Interviewer: The target is acylphosphatase from Lactobacillaceae: MRKEIYLYGDTSFGGAKYFAQQNAMTLNLTGLSKKDKEKIIIEVQGPESTLDKYLKKVSKGSPFFKVTKVESKDIDEVSKEKTFAIK

The starting nanobody, numbered sequentially along its chain, is: EVQLVESGGGLVQPGGSLRLSCAASGRTSSILITGWFRQAPGQEREFVALIILPDGSTDYSDSAKGRFTISRDNAKNTVYLQMNSLKPEDTGVYFCAAEVRLGDIQEYWGQGTQVTVSS

Designer: Every structure and outcome here is computed by a prediction model, and none is measured in an assay.

Interviewer: What does Arg101Tyr, in the binder's CDR3, do?

Designer: The mutant ranks about the same, so the starting design remains the parent sequence. The model cannot place the binder reliably with either the charged side chain or the aromatic one.

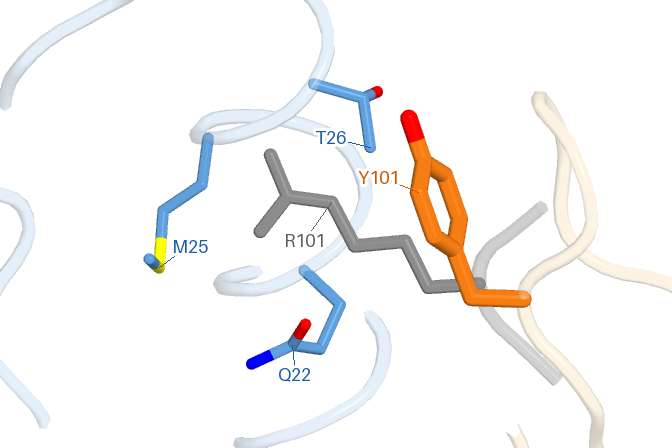
Arg101Tyr is shown with target Gln22, Met25 and Thr26, the old side chain in gray, the new in orange and target residues in blue. Each close-up shows one of several predicted models, with close polar atoms joined by dashes; the description keeps to bonds found in a majority of the models.

Interviewer: And Leu32Tyr with Gly35Glu, both in CDR1?

Designer: That pair ranks worse. It adds bulk and a negative charge, but without a trustworthy pose, contacts cannot explain the drop.

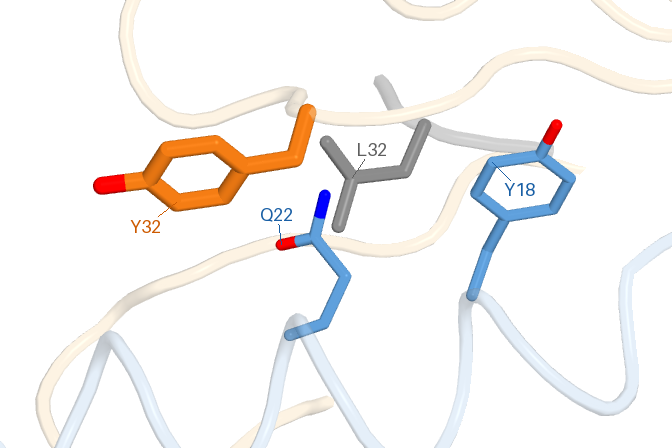
Leu32Tyr appears with target Tyr18 and Gln22.

Interviewer: What about Asp104Leu in CDR3?

Designer: The ranking hardly moves. Leucine removes a charge and only grazes target Thr26, which suggests that little of its hydrophobic surface gets buried.

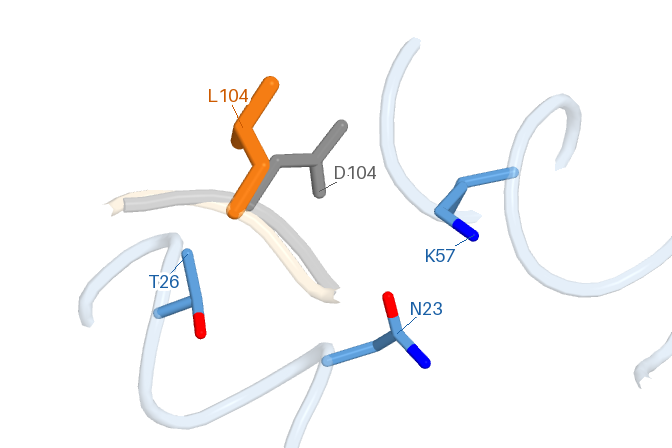
Asp104Leu is drawn with target Asn23, Thr26 and Lys57.

Interviewer: How do Leu50Ser and Asp59Arg fare in CDR2?

Designer: By the model, binding is about as likely as before. Losing a hydrophobic side chain and reversing a charge leaves the binder's placement unresolved.

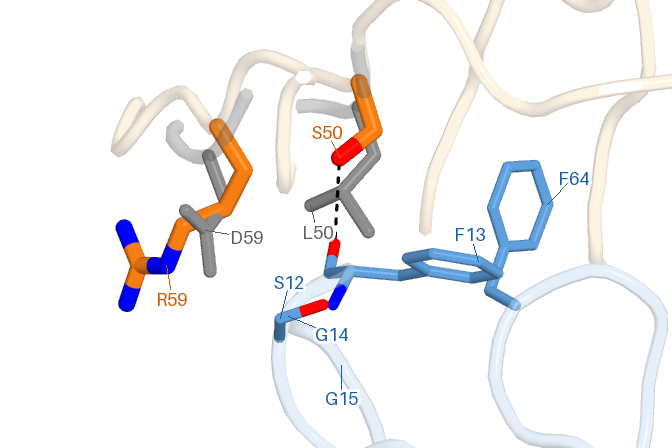
Leu50Ser and Asp59Arg appear with target Ser12, Phe13, Gly14, Gly15 and Phe64.

Interviewer: Suppose CDR1 takes Leu32Phe and Gly35Tyr?

Designer: This mutant ranks level with the parent sequence. The added aromatic rings bring no dependable pose.

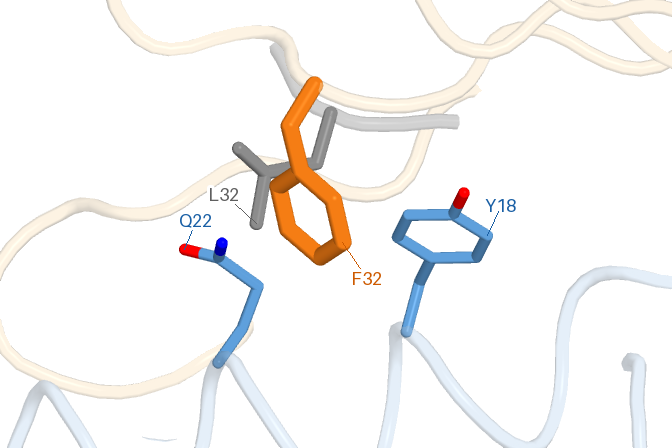
Leu32Phe is shown with target Tyr18 and Gln22.

Interviewer: What of Ile33Gly in CDR1 with Glu99Val in CDR3?

Designer: The model finds it less likely to bind. One replacement deletes a hydrophobic side chain and the other removes an acid. Either could matter, and both poses are too uncertain to say which.

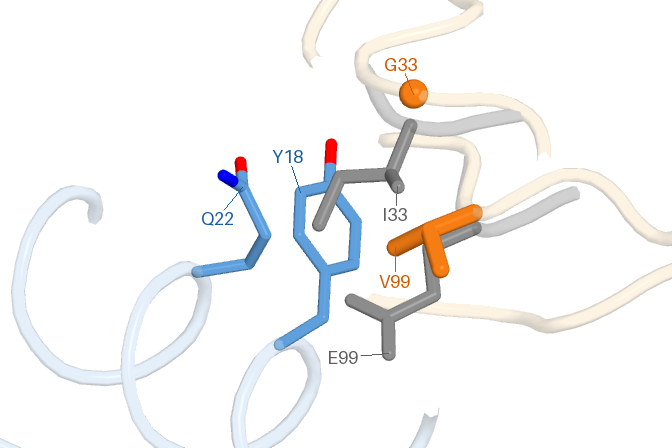
Ile33Gly and Glu99Val appear with target Tyr18 and Gln22, the old binder laid onto the new pose.

Interviewer: And Ile33Phe with Asp59Ser?

Designer: There is no real change in rank. Position 33 stays hydrophobic and CDR2 loses a charge, but the binder still has no settled position on the target.

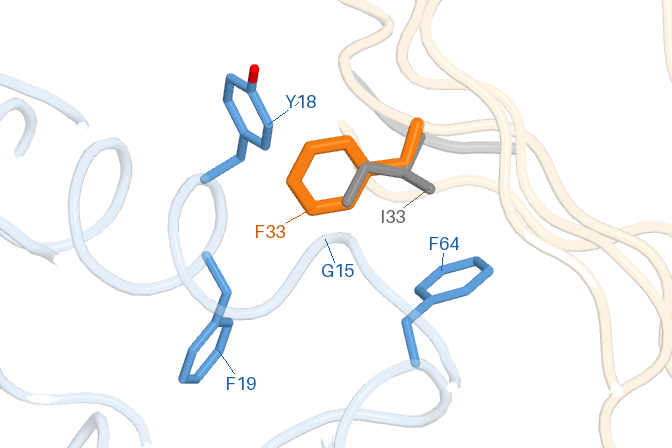
Ile33Phe is drawn with target Gly15, Tyr18, Phe19 and Phe64.

Interviewer: How about Leu32Ile with Asp104Arg?

Designer: It ranks about the same. The new isoleucine rests against target Gln22 and the arginine brushes target Thr26, but these helix contacts bring no evident gain. The parent sequence is still the starting one.

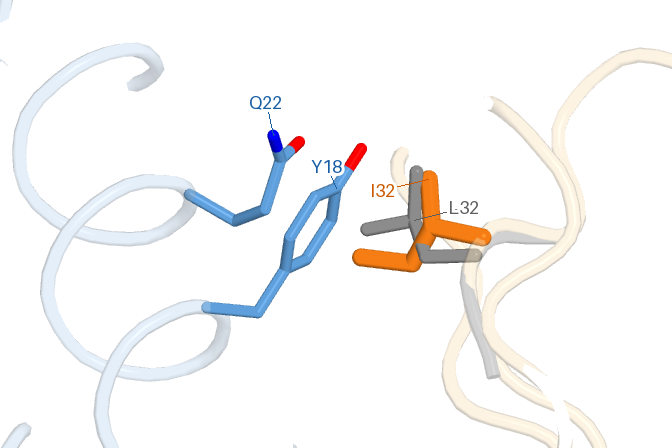
Leu32Ile appears with target Tyr18 and Gln22.

Interviewer: What happens with Ser57Thr in CDR2 and Glu107Asp in CDR3?

Designer: The mutant ranks better and becomes the parent sequence. Where the pose was uncertain, binder Thr57 now lies against target Tyr18 in a helix, and binder Asp107 against target Pro63 in a loop. Threonine's extra methyl may suit the aromatic ring, or the shorter acid may fit the loop better; the credit cannot be divided.

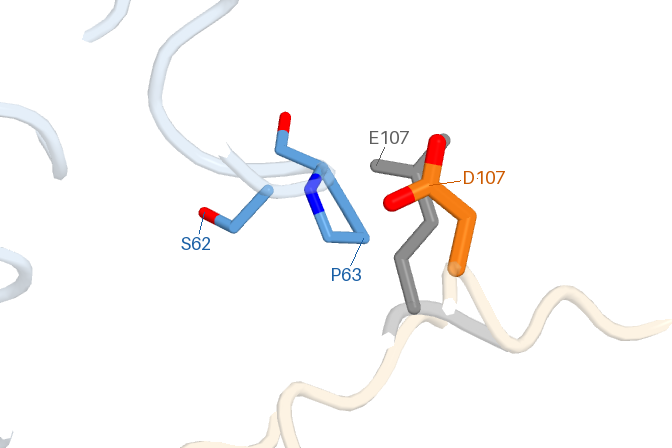
Glu107Asp is shown with target Ser62 and Pro63, the old binder laid onto the new pose.

Interviewer: On that parent sequence, what do Ile33Asn and Arg101Tyr do?

Designer: They make binding less likely, by the model. Binder Ile33 sits against target Tyr18 and Phe64, and binder Arg101 against target Thr26, whereas the mutant has no reliable pose. Arg101Tyr alone makes no difference in the starting design, so I suspect the polar amide among aromatic rings, though it is not isolated here.

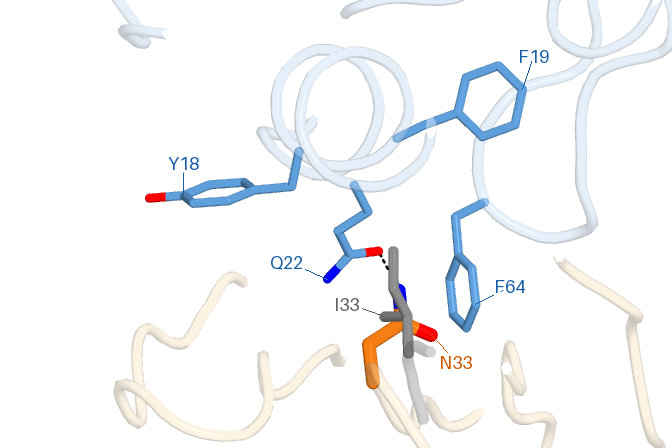
Ile33Asn appears with target Tyr18, Phe19, Gln22 and Phe64.

Interviewer: And Ile33Thr with Gly35Asp?

Designer: That ranks far worse. In the parent sequence, Ile33 meets target Tyr18 and Phe64, and Gly35 just reaches that same Phe64; afterward the pose is uncertain. A smaller, more polar residue and a new charge probably suit this hydrophobic patch poorly, but their effects cannot be separated.

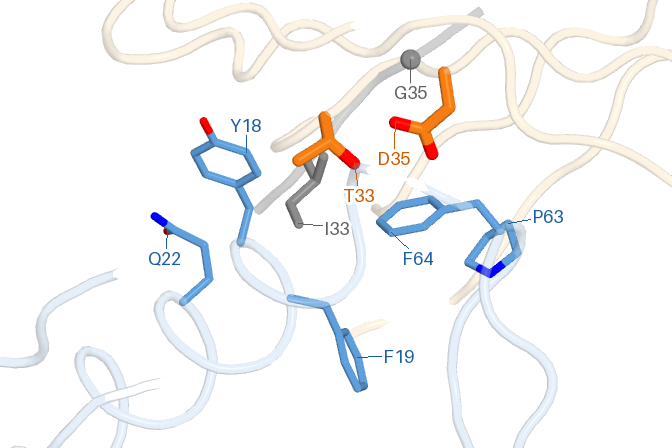
Ile33Thr and Gly35Asp are drawn with target Tyr18, Phe19, Gln22, Pro63 and Phe64.

Interviewer: What does Gly103Asp do in CDR3?

Designer: It leaves the rank essentially unchanged. Glycine skims target Lys57, while aspartate holds no lasting contact, so the opposite charges form no stable pair.

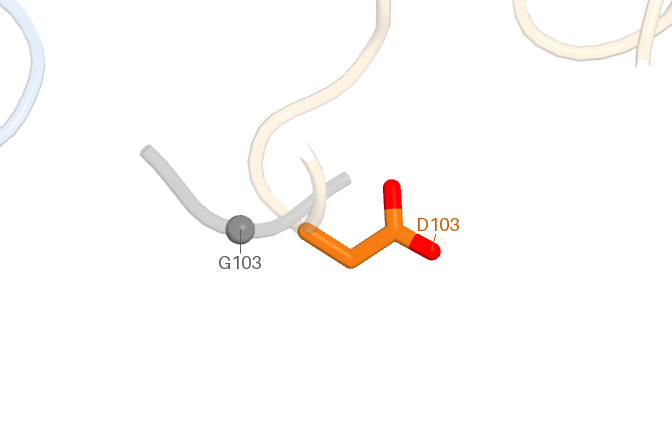
Gly103Asp is shown with no target residue close enough to draw.

Interviewer: And next door, Leu102Tyr?

Designer: The model rates it about equally likely to bind, so it is not kept. Leucine only grazes target Lys57, whereas the larger tyrosine leans on target Leu27 and Lys57. More contact need not mean a better design.

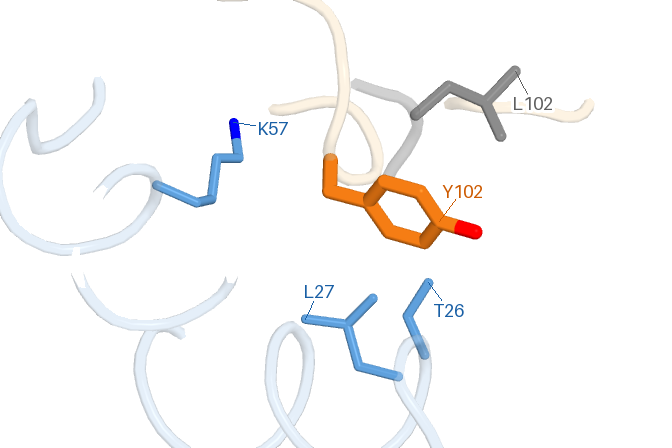
Leu102Tyr appears with target Thr26, Leu27 and Lys57, the old binder laid onto the new pose.

Interviewer: What about Ile52Leu in CDR2 with Glu99Asp in CDR3?

Designer: This mutant is far more likely to bind, by the model, and becomes the parent sequence. Leu52 keeps isoleucine's packing against target Tyr18 and Gln22. Like glutamate, Asp99 lies against target Phe19, Ser62 and Phe64 and hydrogen-bonds to target Asn23, but it adds a salt bridge with target Lys57. Binder Leu32 also gains contact with target Asn23 and Thr26. The shorter acid may position its charge better and let the surfaces settle together, although Ile52Leu could contribute too.

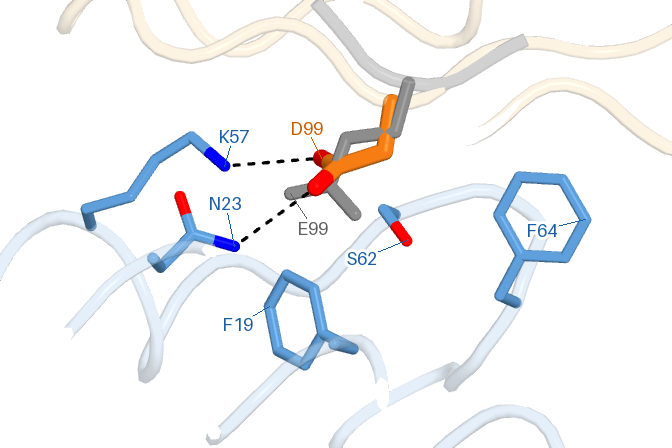
Glu99Asp is drawn with target Phe19, Asn23, Lys57, Ser62 and Phe64.

Interviewer: How does Leu53Met in CDR2 fare?

Designer: It ranks better and joins the parent sequence. Neither leucine nor the more flexible methionine touches the target consistently, so the contacts do not explain the gain.

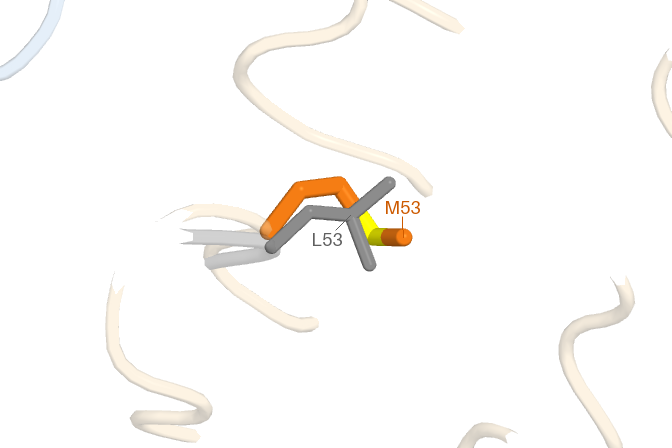
Leu53Met is shown with no target residue close enough to draw.

Interviewer: And Thr57Ile?

Designer: The mutant ranks worse, so threonine stays. In this background, both side chains make only glancing contact with target Tyr18. Isoleucine's greater bulk or missing hydroxyl may be the cost, but the contacts show no difference.

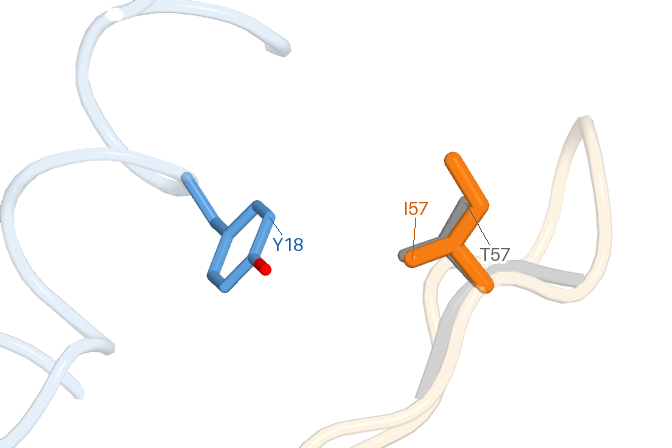
Thr57Ile appears with target Tyr18.

Interviewer: What does Leu102Phe do?

Designer: It roughly ties with the parent sequence, which stays. Leucine has no persistent contact here, while phenylalanine reaches target Leu27. As with tyrosine, a ring at this spot seems to add little.

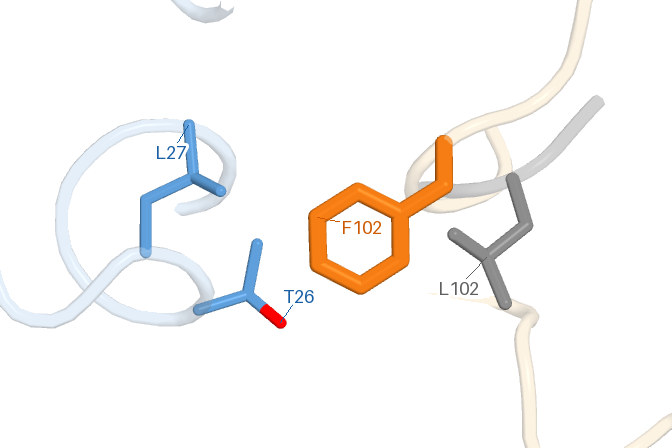
Leu102Phe is drawn with target Thr26 and Leu27.

Interviewer: And Ala97Ser, at the base of CDR3?

Designer: By the model, it is far less likely to bind. Both residues sit against target Pro63, so no lost contact accounts for it. My inference is that serine buries a hydroxyl against the nonpolar proline ring without a hydrogen-bond partner.

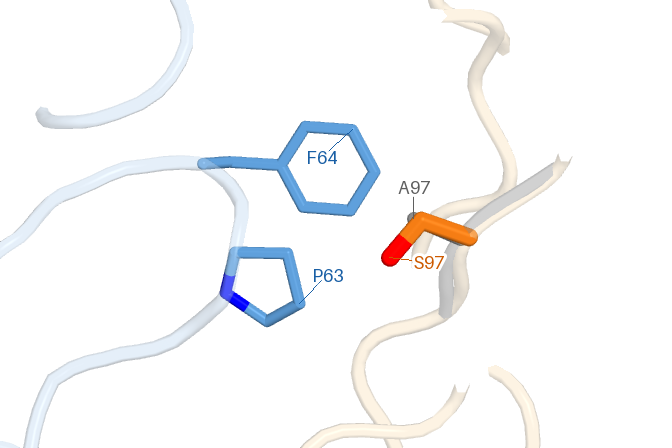
Ala97Ser appears with target Pro63 and Phe64.

Interviewer: Which design is best overall?

Designer: The one carrying Ile52Leu, Leu53Met, Ser57Thr, Glu99Asp and Glu107Asp. It ranks far better than the start and has a confidently predicted interface: EVQLVESGGGLVQPGGSLRLSCAASGRTSSILITGWFRQAPGQEREFVALILMPDGTTDYSDSAKGRFTISRDNAKNTVYLQMNSLKPEDTGVYFCAADVRLGDIQDYWGQGTQVTVSS

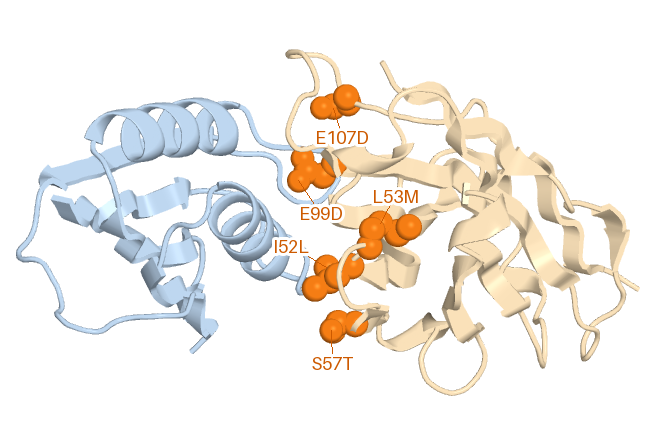
The final complex shows the target in pale blue and the binder in pale orange, with side chains that differ from the start as orange spheres.

Interviewer: What does this target want from a binder?

Designer: The predictions favor hydrophobic cover for target Tyr18, Phe19 and Phe64, supplied between them by binder Ile33, Leu50 and Leu52, with Leu32 further along the helix. Target Pro63 is met by the binder's small, nonpolar Ala97 and its framework aromatics Phe37 and Trp109, while binder Phe37 and Phe47 cover target Phe13.

They also favor short acids at binder positions 99 and 107, which pair with target Lys57 and Lys66 respectively, and threonine at binder position 57, though each arrives alongside another replacement. Methionine is favored at 53 for reasons the contacts leave open.

In the binder, the predictions argue against serine at 97 and isoleucine at 57. Paired replacements also suggest avoiding glycine or polar residues at 33 and acids at 35. The replacements tried at 102 through 104 gain nothing, so the model's preference seems to be nonpolar packing on the target's aromatic and proline patch, with acids placed where they reach its lysines.